Mutational analysis of a nanobody modelled against an RNase A-like domain

The target is an RNase A-like domain-containing protein from Enterobacterales: MGQLKLLEHESIAGAKGGGHTIAKHVAKSSEELLERLARSPGLQSASTFTDLRTAEYAISRALRVNHSLIKHWAQQPASANVLELTYQAGKAVGFGYRQGGAIQLTSNSVRVVLLKKIYNGKPYYILTAYPIIR

The starting binder is a nanobody, numbered sequentially rather than by an antibody scheme: QVQLQESGGGLVQAGGSLRLSCAASGSISGMLLLGWYRQAPGKQRELVAHSFEGAPPDYADSVKGRFTISRDNAKNTVYLQMNSLKPEDTAVYYCNAIRDLGGRPIYDYWGQGTQVTVSS

Co-folded model of the target and the binder:
């Protein structure tokens, strides 16, 4: 079965990329996540997939499980500009921290945010994805 | 909570230029996406431009080369410079911002729109 190539959804231009998944949510250290929270007091959590392979697996599963929802959303001209998806992976996909917290929290679930835009033959572009921290 | 307010619309002759502004009531730094959309009478709302922090902007084919999206994070303002305007560009133009706070639902903010009318 073909696997998601997350890099295809992110801009190659610039140091931080156009999509935010790899730049903010893949293979980040605890230190990087805590620094991100410190810089952004309004951010409620910061999280990372363990690595790119885990991210692509988890996101691919989220897209596959939500295929009918994505198709319906993409076909509706008046539907919202973005679609937020969740997926329960059944195993750890990453970890993160709450704003103001020092306890590392493991996450078994994924949020994927799609933008309604035709990209690489699909009716959507992956704007960001990350493990959910509750 | 972020409020978006567009300005700069108006009547202009074909070939002319306008600059739209979208003022945000809060910081636009770190927004997941900033964009401009438009809706002509009897048509569906369509993308005009997206601005990504740290990456090149994206444009609809119909405006590529004529329109430029930009931002001023210090002023919390997004701009759309529209050159070489055509009657087909007549529409209400809407500013859009997407915010992701990590542990909450994605916030999708829209302005009220500003009318652009391009006459022959």
């Amino acid at each position: 079965m073909g696997q998601l190539k997350l890099l295809e959804h992110e801009s190659i231009a610039g140091a931080k990329g156009g999509g935010h998944t790899i730049a903010k949510h893949v293979a980040k250290s605890s230190e990087e996540l805590l620094e991100r929270l410190a810089r952004s007091p309004g951010l409620q959590s910061a999280s990372t997939f363990t690595d790119l392979r885990t991210a692509e697996y988890a996101i691919s599963r989220a897209l596959r499980v939500n295929h009918s929802l994505i198709k319906h959303w993409a076909q509706q001209p008046a539907s919202a500009n973005v679609l937020e998806l969740t997926y329960q992976a059944g195993k750890a996909v990453g970890f993160g921290y709450r704003q103001g917290g020092a306890i590392q929290l493991t996450s078994n679930s994924v949020r994927v945010v799609l933008l309604k835009k035709i990209y690489n033959g699909k009716p959507y572009y992956i704007l960001t994805a990350y493990p959910i921290i509750r | 909570q972020v409020q978006l307010q567009e300005s700069g619309g108006g009547l202009v002759q074909a070939g002319g230029s306008l600059r739209l502004s979208c003022a945000a009531s809060g910081s636009i730094s770190g927004m997941l996406l900033l964009g401009w959309y438009r809706q002509a009478p009897g048509k569906q709302r369509e993308l005009v431009a997206h601005s990504f922090e740290g990456a090149p902007p994206d444009y609809a084919d119909s405006v590529k080369g004529r329109f430029t999206i930009s931002r001023d994070n210090a002023k919390n303002t997004v701009y759309l410079q529209m050159n070489s305007l055509k009657p087909e560009d007549t529409a209400v133009y809407y500013c859009n911002a997407i915010r992701d706070l990590g542990g909450r639902p994605i916030y999708d903010y829209w302005g009220q729109g500003t009318q652009v009318t391009v006459s022959s």

All structures and binding effects described here are computed predictions; none are measurements.

Under D100W, predicted binding to the target is far worse than that of the starting design, the first baseline. In CDR3, D100 lies against target Y130 and hydrogen-bonds to it. With tryptophan there, the binder cannot be placed reliably, perhaps because the rigid ring cannot reproduce this polar contact.

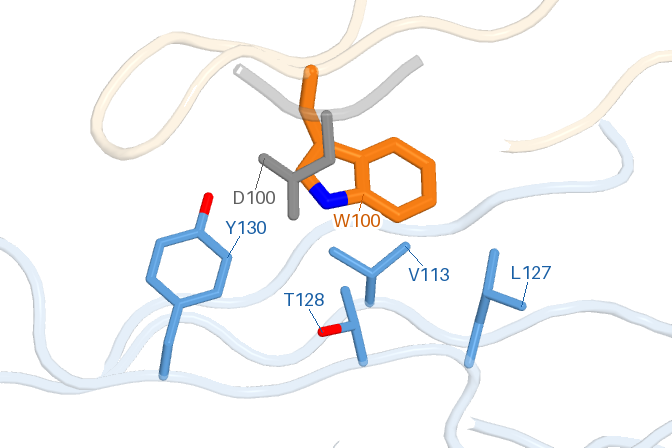
D100W is shown near target V113, L127 and Y130, with the old side chain gray, the new one orange and target residues blue. The close-ups each come from a single predicted structure, whose polar contacts are dashed; the text counts only contacts that most of the models share.

By the model's reckoning, the D100L/G102H/R104L mutant is a much weaker binder than the baseline. These CDR3 mutations replace the aspartate bonded to target Y130, a glycine whose backbone bonds to target S45, R111 and Y130, and an arginine resting on target Q44. No dependable pose emerges, and the damage cannot be assigned to one mutation.

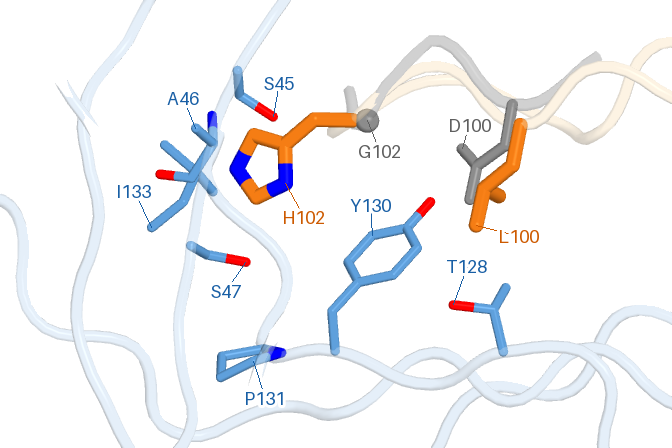
G102H and D100L are laid onto the baseline pose near target S45, T128 and Y130.

Predicted binding under N96L/G103M is impaired. At the base of CDR3, leucine gives up the hydrogen bond from N96 to target N81. M103 leans on target Q44, S45 and R134, but the glycine's backbone bond to S45 disappears, as do those from binder G102 to target R111 and Y130. The added nonpolar contact apparently does not repay the lost hydrogen bonds.

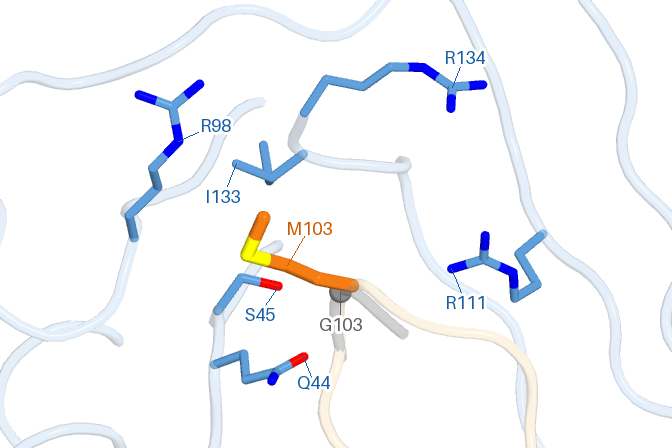
G103M is shown with target Q44, S45 and R134.

The P56R/L101R mutant's modelled binding parallels the baseline. In CDR2, position 56 trades contact with target A13 for a hydrogen bond to the backbone of target G14. In CDR3, R101 keeps the main-chain pairing with target Q44, lies along that residue and bonds to the backbone of target G42. Binder G102 loses its bonds to target R111 and Y130, which may offset these gains. The starting design remains the baseline.

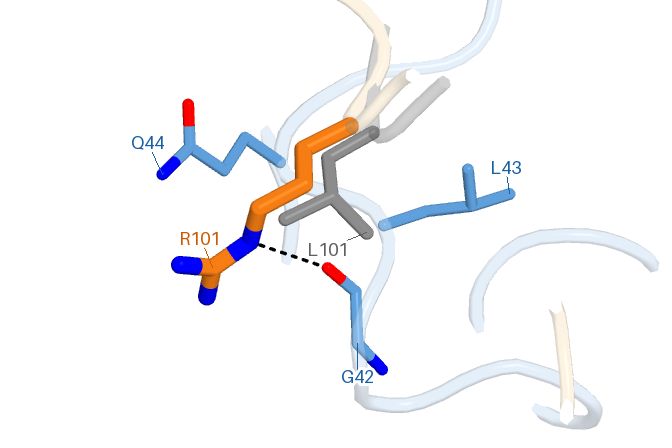
L101R is shown with target G42, L43 and Q44.

For G102E, the prediction is an improvement. The backbone at 102 keeps its bond to target S45, though not those to R111 and Y130. The new side chain settles against target L43 and Y130 and forms a salt bridge with R36, on a target helix. Binder F52 and I106 also gain contact with target L115 and V82, respectively. Filling space that glycine leaves empty may explain the benefit. This mutant becomes the baseline.

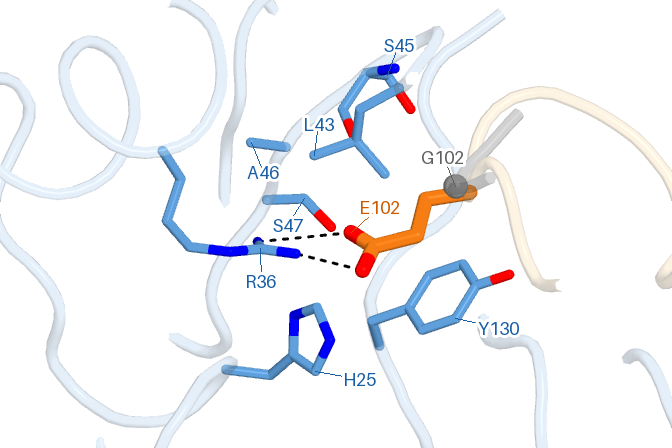
G102E is shown with target R36, L43, S45 and Y130.

In the model, D58K/D100S/E102R seems to hurt binding severely. It reverses the charges of D58 in CDR2 and E102 in CDR3, which pair with target K117 and R36, and shortens the residue bonded to target Y130. The complex has no reliable pose. Repulsion between positive side chains is plausible, although D100S could also be responsible.

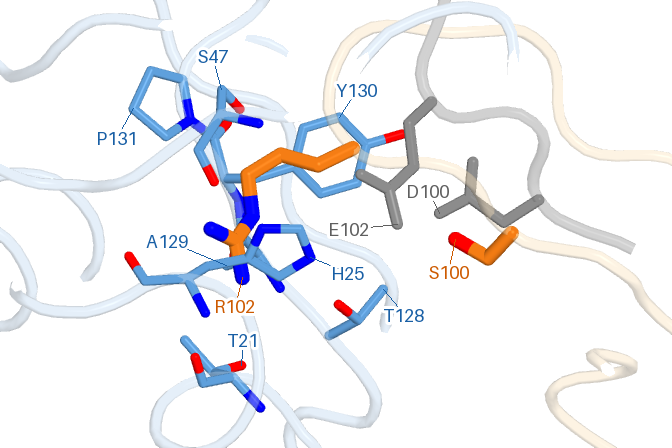
E102R and D100S are laid onto the baseline pose near target H25, T128 and Y130.

Under P56R/L101R/R104G, predicted binding is better. Position 56 makes no lasting contact before or after mutation, while R101 again engages target G42 and Q44. G104 exchanges the arginine's contact with target Q44 for a backbone bond to target R111, although binder I106 loses its contact with target V82 and its backbone bond to E84. Glycine may let the loop approach R111 while removing a nearby positive charge. The other two mutations were neutral together earlier, but without E102, so R104G cannot take sole credit. All three enter the baseline.

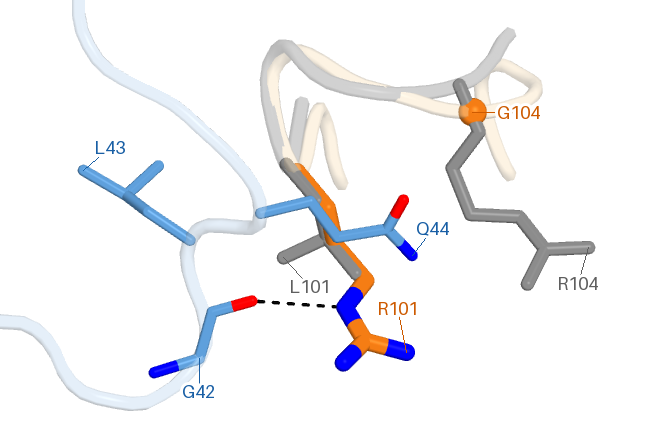
L101R and R104G are shown with target G42, L43 and Q44.

The model rates D58Y/R101N/G104N a weaker binder than the baseline. Y58 still touches target K117 but cannot form a salt bridge. The shorter N101 keeps the pairing with target Q44 without reaching G42, and N104 only grazes target Q44 and R111, losing the glycine's backbone bond. Binder F52 also leaves target L115. Any of these losses could contribute.

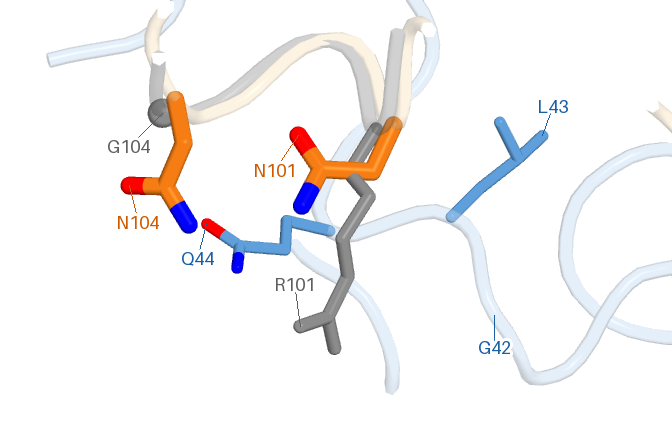
R101N and G104N are shown with target G42, L43 and Q44.

Computed binding under L32S is impaired. In CDR1, L32 covers L127 and T128 on a target strand, whereas serine makes no sustained contact. The small polar side chain probably leaves this patch uncovered without supplying a bond in return.

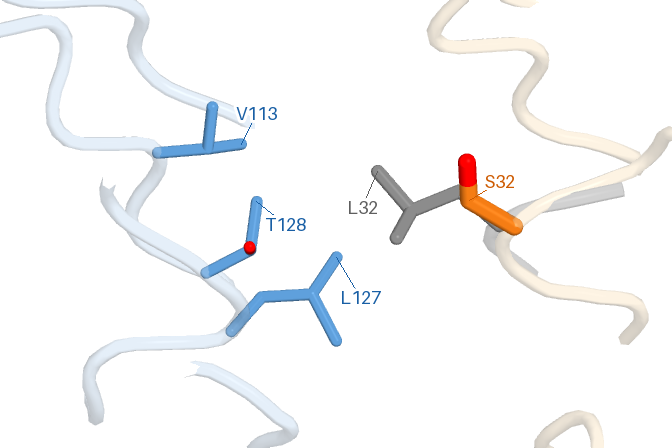
L32S is shown with target V113, L127 and T128.

The I106V/D108N mutant's predicted binding outperforms the baseline. Late in CDR3, the smaller V106 stays against target E84 and restores the backbone bond to it. N108 hydrogen-bonds to target N81, where aspartate had no stable partner, perhaps because an amide can donate as well as accept. Binder G104 gains a backbone bond to target Q44, and framework W110 meets target S79. The mutations are not tested separately, and both join the baseline.

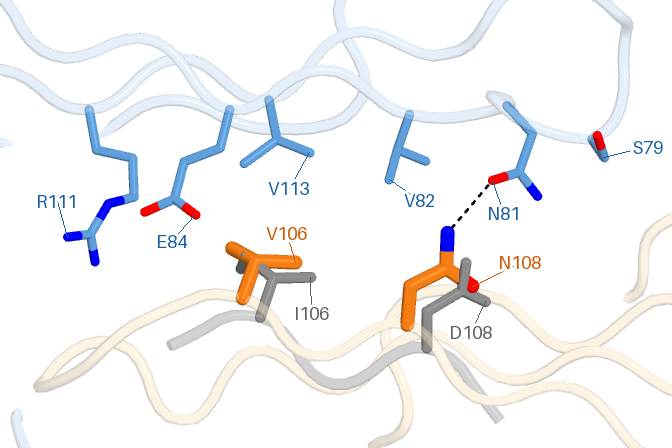
I106V and D108N are shown with target N81, V82 and E84.

F52S/E102N is predicted to be a neutral change. In CDR2, the ring of F52 spans target G17, G18, L115 and L127; serine instead hydrogen-bonds to target H20. N102 loses the salt bridge to target R36 but retains the contacts with L43, S45 and Y130. Binder G104 releases target Q44, while binder L33 gains contact with target L127 and binder R56 pairs with the backbone of target G17. These exchanges may balance, and the baseline stands.

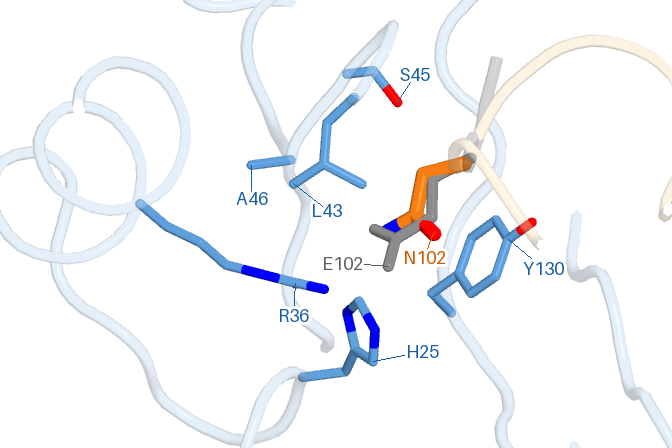
E102N is shown with target R36, L43, S45 and Y130.

L32N/D100K seems to hurt binding in the model. N32 touches target L127 but no longer T128. K100 retains the hydrogen bond to target Y130, reaches V113 and forms a salt bridge with E84, but brings its charge close to target R111. Binder F52 moves from target G18 toward K16 and K117, and binder Y37 and H50 lose packing against target N81 and L115, respectively. Repulsion and poorer packing may outweigh the new salt bridge.

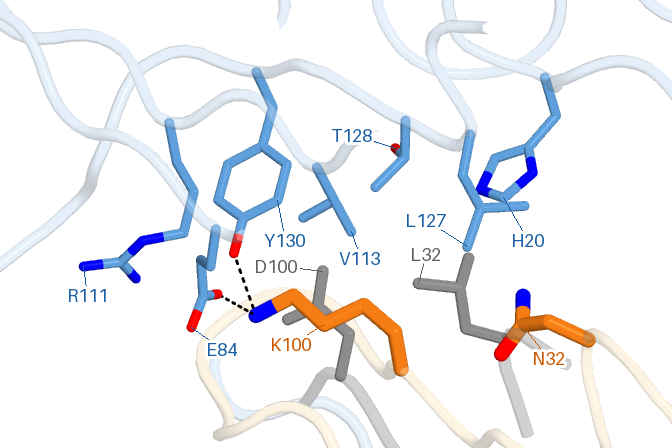
D100K and L32N are shown with target E84, R111, L127 and Y130.

Under L32N/R101H/V106N, predicted binding is essentially unaffected, though the pose shifts. N32 leaves target L127 and T128 to hydrogen-bond with H20 and K24. H101 leaves target Q44, lies against R111 and V113, and bonds to E84 and Y130. N106 loses contact with target E84, and binder D100 no longer bonds to target Y130. Histidine seems to take over their roles, while new backbone bonds from CDR2 to target G14 and A15 may also compensate. The baseline is retained.

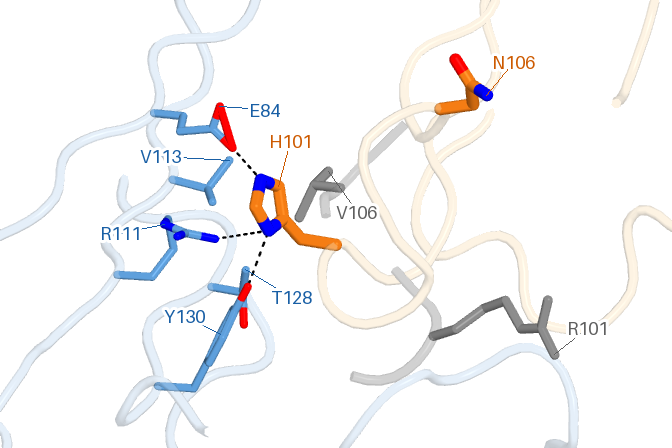
R101H and V106N are shown near target E84, R111 and Y130, with the old binder laid onto the new pose.

By the model's reckoning, F52S/E102A is about as good a binder as the baseline. S52 again swaps aromatic packing for a bond to target H20. Alanine cannot bridge to target R36 and loses L43, yet still touches Y130 and keeps the backbone bond to S45. Binder L47 gains contact with target K117, while binder G104 loses its bond to target Q44. A small side chain appears sufficient at 102 in this setting, and the baseline is unchanged.

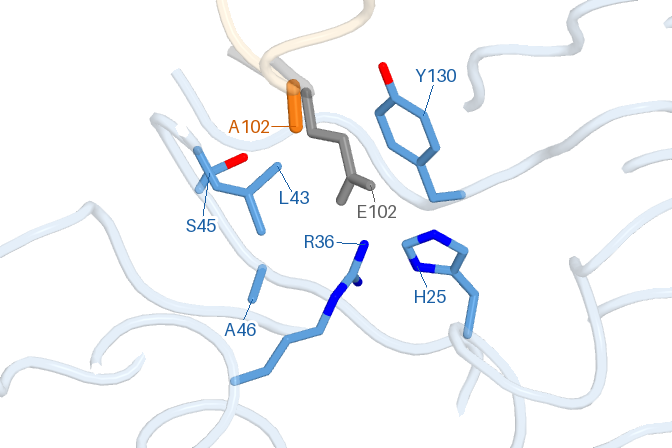
E102A is shown with target R36, S45 and Y130.

Predicted binding under E102Q is preserved. Glutamine keeps the packing on target L43 and Y130, adds a main-chain pairing with S45 and replaces the R36 salt bridge with a hydrogen bond to target H25. Binder G104 again loses its bond to target Q44. This single mutation suggests that the negative charge is dispensable, and it is not adopted.

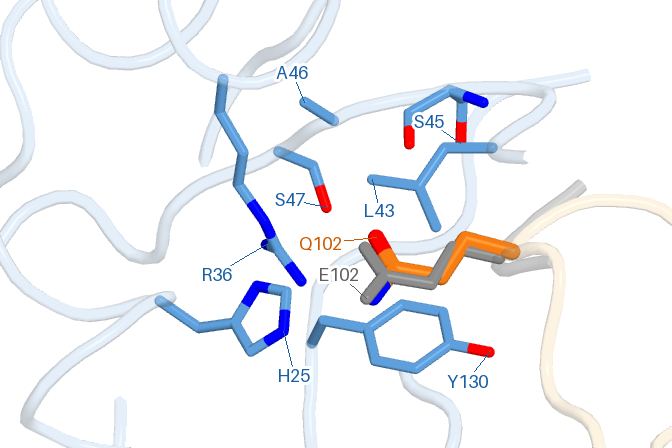
E102Q is shown with target H25, R36, L43, S45 and Y130.

The best design carries P56R, L101R, G102E, R104G, I106V and D108N. It has a confidently modelled interface and is predicted to bind far better than the starting nanobody.

Its sequence is: QVQLQESGGGLVQAGGSLRLSCAASGSISGMLLLGWYRQAPGKQRELVAHSFEGARPDYADSVKGRFTISRDNAKNTVYLQMNSLKPEDTAVYYCNAIRDREGGPVYNYWGQGTQVTVSS

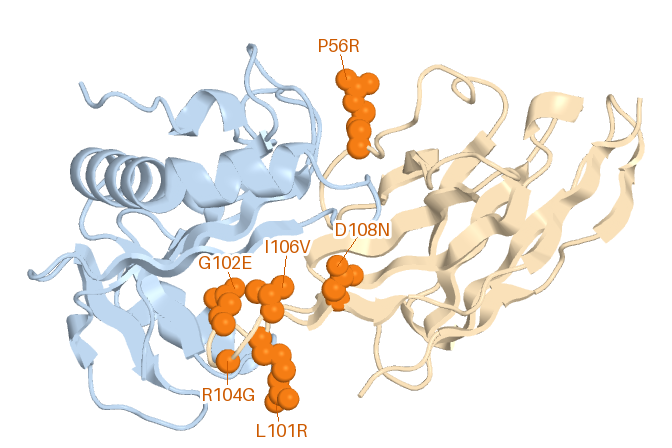
The final complex is shown with the target pale blue, the binder pale orange and side chains that differ from the start as orange spheres.

The predictions favor a CDR3 whose backbone bonds to target Q44, S45, E84 and R111, with a polar partner for target Y130, normally binder D100. Binder position 102 benefits from a side chain against Y130: glutamate and glutamine serve equally, as do asparagine and alanine alongside F52S. The preferred loop also has arginine at 101, glycine at 103 and 104, valine at 106, and asparagines at 96 and 108 that join framework Y37 in bonding to target N81, although these preferences come from combined mutations.

Outside CDR3, the predictions favor leucine at binder position 32 over target L127 and T128, and retaining the acidic D58 opposite target K117. Binder position 52 can be aromatic or, in the combinations tried, a serine bonded to target H20, while R56 contributes no steady contact in the best design. The clearest mutations to avoid are D100W and L32S. Every other replacement of D100 or D58, and arginine or histidine at 102, also appears only in mutants predicted to bind worse, though always with other changes.